The target was a SnoaL-like domain-containing protein.

Target sequence: MTAPEIIVERQLAAYNSHDLDAFAATYAPDVCINRRSGDRLLGRDAVRQAYADMFAKGRCRAEIVGRLTEGDWVVDHEIAHGVTDDPLRVLVAYRVRDGLIDHVDFLG

Starting nanobody, numbered sequentially along the chain: QLQLVESGGGLVQAGGSMRLSCAASGSSSLNYMGWHRQAPGKQRELVAAIIGGVTTYDDSVKGRFTISRDNTKNTVYLQMNSLKVEDTAVYYCAREVGFSGVITYWGQGTQVTVSS

A model of the two together, with the target as the first chain:
Amino acid sequence: MTAPEIIVERQLAAYNSHDLDAFAATYAPDVCINRRSGDRLLGRDAVRQAYADMFAKGRCRAEIVGRLTEGDWVVDHEIAHGVTDDPLRVLVAYRVRDGLIDHVDFLG
Amino acid sequence: QLQLVESGGGLVQAGGSMRLSCAASGSSSLNYMGWHRQAPGKQRELVAAIIGGVTTYDDSVKGRFTISRDNTKNTVYLQMNSLKVEDTAVYYCAREVGFSGVITYWGQGTQVTVSS
Repeated sequence: MTAPEIIVERQLAAYNSHDLDAFAATYAPDVCINRRSGDRLLGRDAVRQAYADMFAKGRCRAEIVGRLTEGDWVVDHEIAHGVTDDPLRVLVAYRVRDGLIDHVDFLG
Repeated sequence: QLQLVESGGGLVQAGGSMRLSCAASGSSSLNYMGWHRQAPGKQRELVAAIIGGVTTYDDSVKGRFTISRDNTKNTVYLQMNSLKVEDTAVYYCAREVGFSGVITYWGQGTQVTVSS
């Protein structure tokens, strides 16, 4: 397992345990997140605020059905449960620098 | 199950204000909702979104438009101030998936026309 993959796995484990502090801690303070809609979220504080209510409800769960890695990048094909009525498939690219996720692209 | 019904659109003079409403039925959460718009001959694009505890705005509307919600009425709002002719579009309410921005449900849309 590559070093970037270890960090993304830690982020996934925190997500699935609804541990907001552990989840936020895997992100760089200045992380840049490009949402599929074309808008951009900046910063670890935005990540914390965006996920706080979801984690408090404790229903979200993600499973990875496919993964690609190259250099600093991890790309996951994810199934998200407990967020909407039906499970949802997403494709997410993570860049890991200095042991933290500093860039996220939601691709499709 | 989920149904989104927009209202509040119509004709308004440039510089004016208008509030759009989106009534959501069959949903217990408004934590991941957005307003999108489609101008004639253009692709549908994001205007504003609620992403849990965060709101985002397209640069063209920042400072003029405000997205908000009232959980007791299961309704999302878009307050539009200082309207410009280029804001003319059909405005759609949307249910989004968490942080990703993927849309799972669309409303039918409401027309906003800004006249000079």

All structures and binding changes here were computed, not measured in the lab.

## Step 1: Phe99 and Ser100

Changing phenylalanine 99 to methionine and serine 100 to histidine made the binder stick far less tightly in the prediction. In the starting design, the first parent, CDR3's Phe99 lay against target Ile33, Leu41, Ala50, Tyr51 and Phe106, while Ser100 bonded backbone to backbone with target Arg36. The variant could not be placed reliably, leaving the cause open.

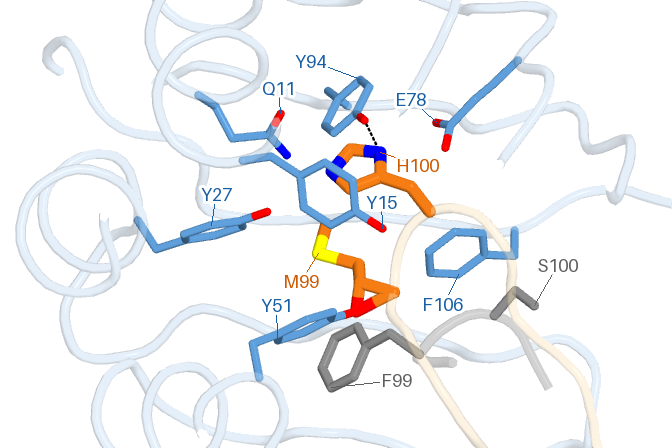
Phenylalanine 99 to methionine and serine 100 to histidine, with old side chains gray, new ones orange and target residues, including Tyr51 and Phe106, blue. In every panel, a dashed line is a polar contact in that particular model; some don't hold up in repeat predictions, and the text doesn't count them.

## Step 2: Ala49

With alanine 49 to aspartate, predicted affinity fell sharply. This CDR2 alanine had only grazed target Arg35. No dependable complex emerged despite that nearby positive charge, perhaps because a carboxylate was costly to bury here.

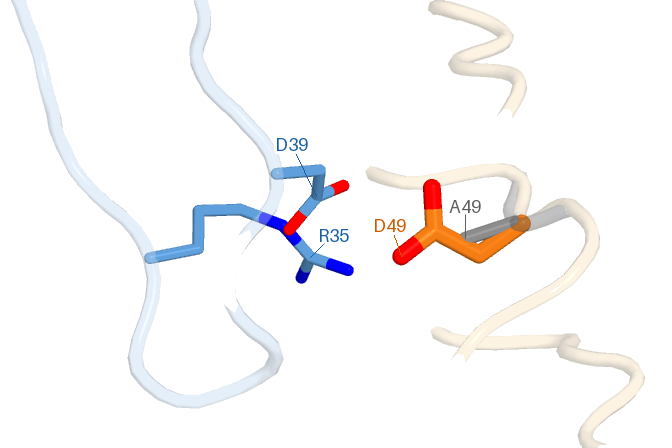
Alanine 49 to aspartate, overlaid on the parent's pose, with target Arg35 and Asp39.

## Step 3: Gly53 and Gly101

This variant carried glycine 53 to tyrosine and glycine 101 to arginine; computed affinity dropped far below the parent's. Both glycines had made hydrogen bonds through their backbones, to target Gln49 and Ser37 respectively. A large side chain may have disturbed one, but the modelled complex was too uncertain to tell.

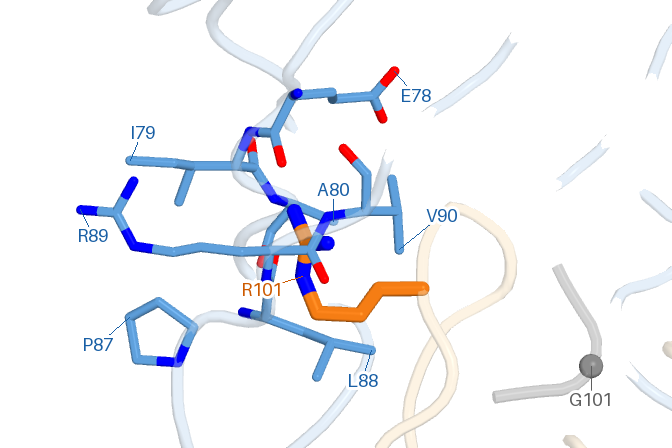
Glycine 101 to arginine, overlaid on the parent's pose, with target Leu88, Arg89 and Val90.

## Step 4: Gly52 and Thr104

Changing glycine 52 to alanine and threonine 104 to glutamate left the binder predicted to stick about as before. Ala52 rested against target Ala50, which glycine had only brushed, and Glu104 newly reached target Thr84. Binder Gly53 lost its backbone bond to target Gln49, possibly cancelling those gains. The parent was kept.

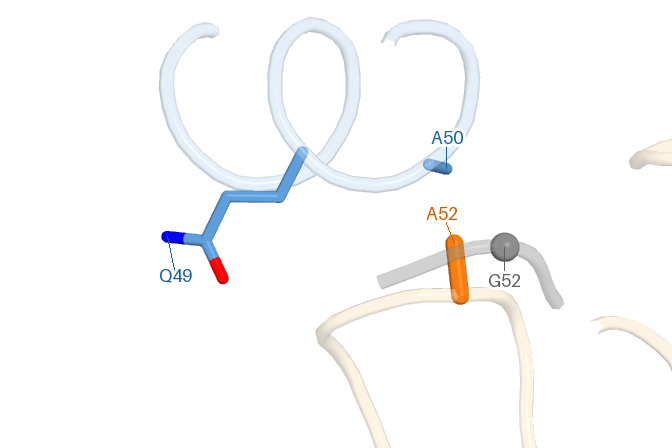
Glycine 52 to alanine, with target Gln49 and Ala50.

## Step 5: Val54 and Gly98

With valine 54 to histidine and glycine 98 to isoleucine, expected affinity decreased greatly. Val54 had covered target Leu41, Ala46, Gln49 and Ala50, and Gly98 had skimmed target Arg35, Met54 and Val83. No trustworthy structure resulted. Histidine may have suited the mostly nonpolar patch poorly, or isoleucine may have crowded CDR3.

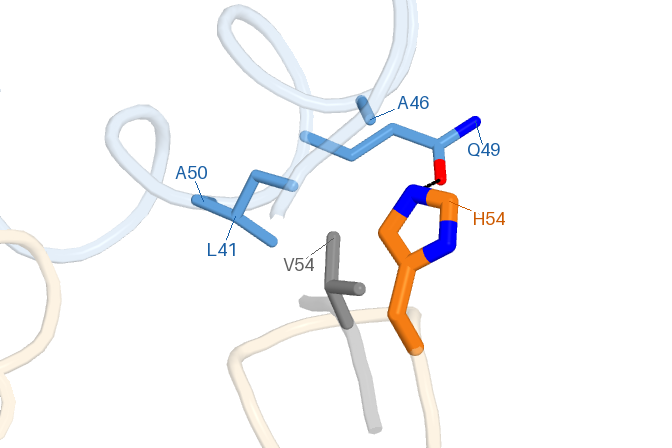
Valine 54 to histidine, with target Leu41, Ala46, Gln49 and Ala50.

## Step 6: Gly52 and Phe99

The substitutions were glycine 52 to arginine and phenylalanine 99 to valine; modelled affinity was far lower than the parent's. The binder's placement became uncertain. Arginine was plausibly too large beside target Gln49 and Ala50, or valine too short to reach target Tyr51 and Phe106.

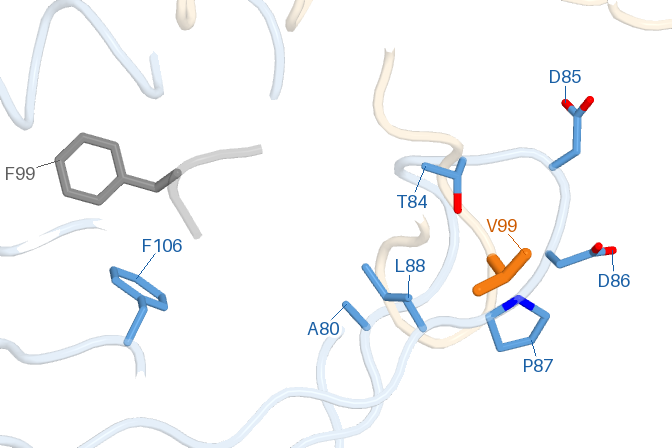
Phenylalanine 99 to valine, overlaid on the parent's pose, with target Leu88 and Phe106.

## Step 7: Ile51 and Gly101

Changing isoleucine 51 to phenylalanine and glycine 101 to alanine made predicted binding much weaker. Ile51 had leaned on target Arg35 and Leu41, and Gly101 had bonded to target Ser37. Either site may have lacked room, though no reliable complex was available to check.

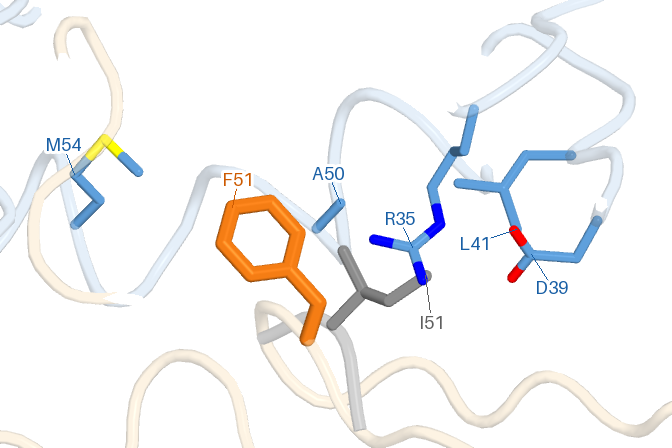
Isoleucine 51 to phenylalanine, overlaid on the parent's pose, with target Arg35 and Leu41.

## Step 8: Ser29 and Val102

With serine 29 to aspartate and valine 102 to arginine, predicted affinity increased. In CDR1, Ser29 had no lasting partner, whereas Asp29 formed a salt bridge with target Lys57. Arg102 traded valine's packing against target Arg36 and Leu88 for a hydrogen bond to the target's Arg89 backbone. Together these gains apparently outweighed putting a positive charge near Arg36. This variant became the parent.

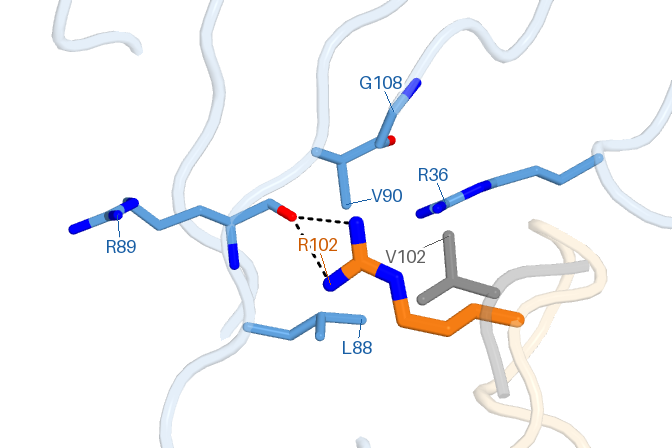
Valine 102 to arginine, with target Arg36, Leu88 and Arg89.

## Step 9: Val54 and Arg102

This variant carried valine 54 to methionine and arginine 102 to glycine; computed affinity fell far below the parent's. It had no dependable binding mode. Glycine removed the side chain that reached target Arg89, and methionine may have fitted less neatly than valine against target Leu41 and Ala50.

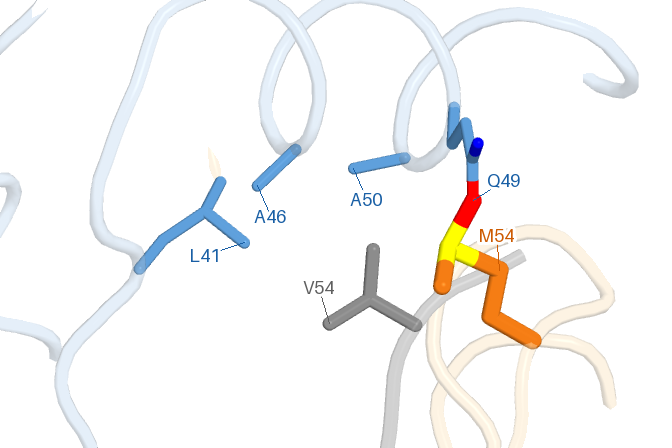
Valine 54 to methionine, with target Leu41, Ala46, Gln49 and Ala50.

## Step 10: Phe99

On its own, phenylalanine 99 to methionine was predicted to make the binder stick more tightly. Methionine kept the ring's contacts with target Ala50, Tyr51 and Phe106 but gave up Ile33, Leu41 and a backbone bond to Arg35. Binder Gly101 also lost its bond to target Ser37. These contacts did not explain the gain, but the result suggested that histidine 100 had been the liability in step 1. Met99 was carried forward.

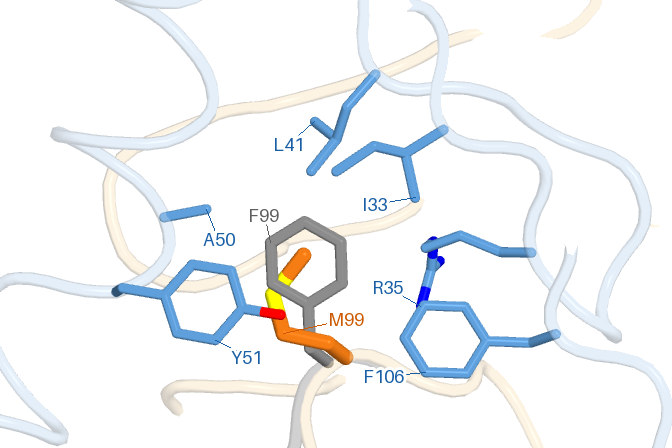
Phenylalanine 99 to methionine, with target Ala50, Tyr51 and Phe106.

## Step 11: Asn31 and Ile51

With asparagine 31 to tyrosine and isoleucine 51 to tyrosine, expected affinity decreased. Tyr31 kept asparagine's hydrogen bond to target Asp53, added one to target Lys57 and lay against both, while Tyr51 retained isoleucine's partners. However, binder Asp29 lost its salt bridge to Lys57. Competition for that lysine, or a ring at position 51, may have outweighed the added contacts.

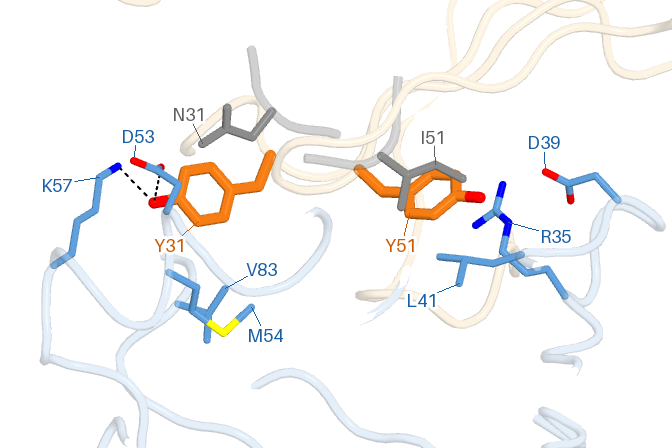
Isoleucine 51 to tyrosine and asparagine 31 to tyrosine, with target Arg35, Leu41, Asp53 and Lys57.

## Step 12: Gly53 and Val54

The substitutions were glycine 53 to arginine and valine 54 to glutamine; modelled affinity rose above the parent's. Arg53 preserved the backbone bond to target Gln49, stretched along target Gln49, Ala52 and Asp53, and formed a salt bridge with that aspartate, which lost its bond to binder Asn31. Gln54 lost contact with target Ala50, while binder Gly101 regained target Ser37. The charge pair plausibly helped, but neither substitution was tested alone. Both entered the parent.

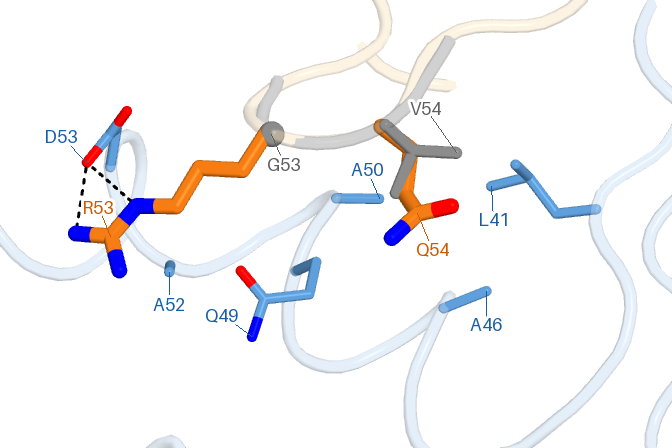
Valine 54 to glutamine and glycine 53 to arginine, with target Gln49, Ala50 and Asp53.

## Step 13: Thr56 and Gly98

Changing threonine 56 to arginine and glycine 98 to isoleucine made the binder's predicted grip far weaker. Arg56 exchanged threonine's hydrogen bond and packing with target Asp39 for a bond to the target's Arg40 backbone. Ile98 gained contact with target Ala50, Tyr51 and Met54, but binder Leu46 and Gln54 lost some packing, and binder Glu96 came near the like-charged Asp39. The added bulk may have shifted the interface.

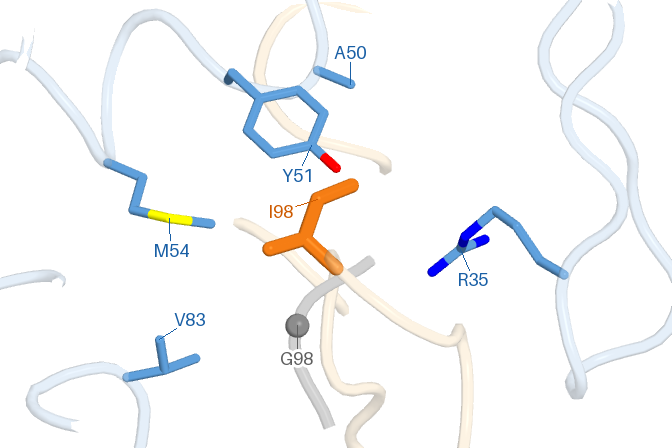
Glycine 98 to isoleucine, with target Ala50, Tyr51 and Met54.

## Step 14: Ile51 and Ser100

With isoleucine 51 to methionine and serine 100 to methionine, computed affinity dropped steeply. No credible complex was obtained. Longer side chains may have spoiled the fit of Ile51 against target Arg35 and Leu41, or of Ser100 against target Arg36 and Phe106.

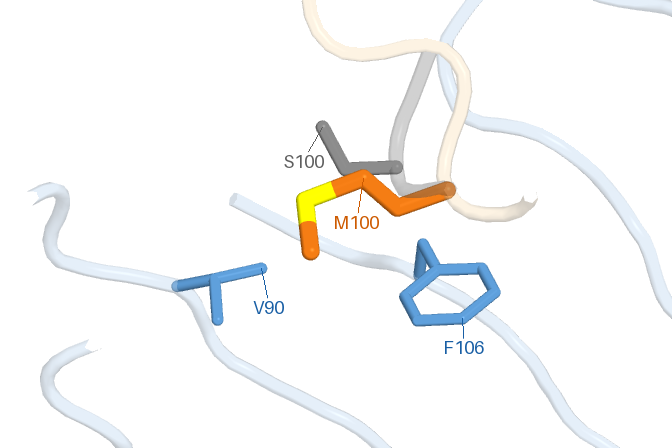
Serine 100 to methionine, with target Val90 and Phe106.

## Step 15: Gln54 and Val97

This variant carried glutamine 54 to valine and valine 97 to alanine; predicted affinity increased relative to the parent. The restored valine recovered target Ala50, consistent with a patch suited to a compact nonpolar group. Ala97 still touched target Leu88. Binder Arg102 settled against target Arg36, although binder Glu96 lost a hydrogen bond to target Ser37. Either substitution could have contributed, and both were kept.

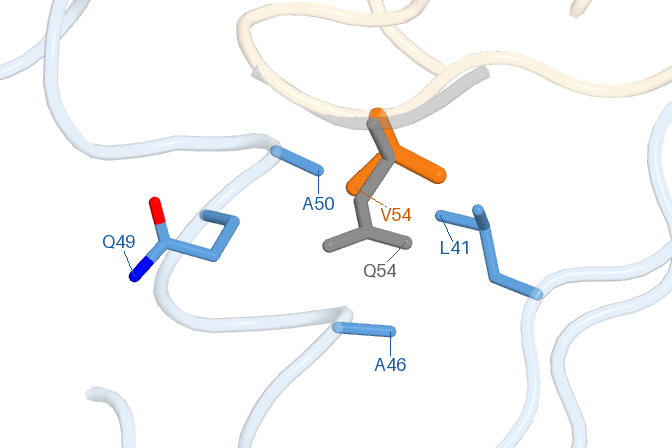
Glutamine 54 to valine, with target Leu41, Ala46, Gln49 and Ala50.

## Step 16: Arg53 and Ser100

Changing arginine 53 to serine and serine 100 to tryptophan was predicted to make the binder stick less tightly. Both positions kept their backbone bonds, and Trp100 newly reached target Ala80, Val83 and Val90. Ser53, however, lacked arginine's packing and its salt bridge with target Asp53, and binder Val54, Ala97 and Met99 parted from target Ala50, Leu88 and Leu41 respectively. These losses apparently outweighed the gains.

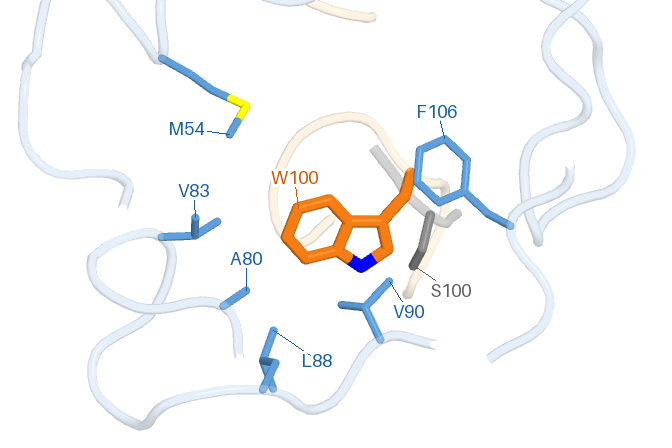
Serine 100 to tryptophan, with target Ala80, Val83, Val90 and Phe106.

## What the predictions favored

The best design came from step 15, with predicted binding far better than the start's. It carried serine 29 to aspartate, glycine 53 to arginine, valine 97 to alanine, phenylalanine 99 to methionine and valine 102 to arginine.

Final sequence: QLQLVESGGGLVQAGGSMRLSCAASGSSDLNYMGWHRQAPGKQRELVAAIIGRVTTYDDSVKGRFTISRDNTKNTVYLQMNSLKVEDTAVYYCAREAGMSGRITYWGQGTQVTVSS

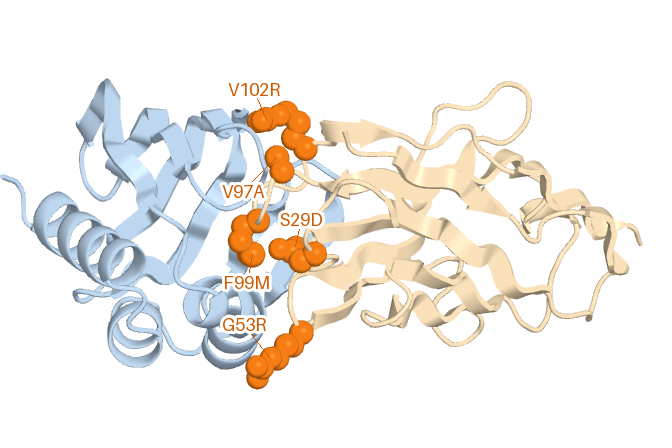
The final complex, with the target pale blue, the binder pale orange and side chains that differ from the start as orange spheres.

The predictions favored moderately sized nonpolar side chains at the center: binder Ile51 and Val54 around target Leu41, and Met99 against target Ala50, Tyr51 and Phe106. Alanine sufficed at position 97. Around these they favored complementary charges, pairing binder Asp29, Arg53 and Glu96 with target Lys57, Asp53 and Arg35. Hydrogen bonds linked binder Thr56 and Arg102 to target Asp39 and Arg89, while the small Ser100 and Gly101 held target Arg36 and Ser37 through their backbones.

The predictions argued against aspartate at binder position 49 and, less certainly because the substitutions came in pairs, against replacing Ile51 or enlarging positions 98, 100 and 101. Bulky additions fared poorly when their new contacts came at the expense of existing packing or a salt bridge.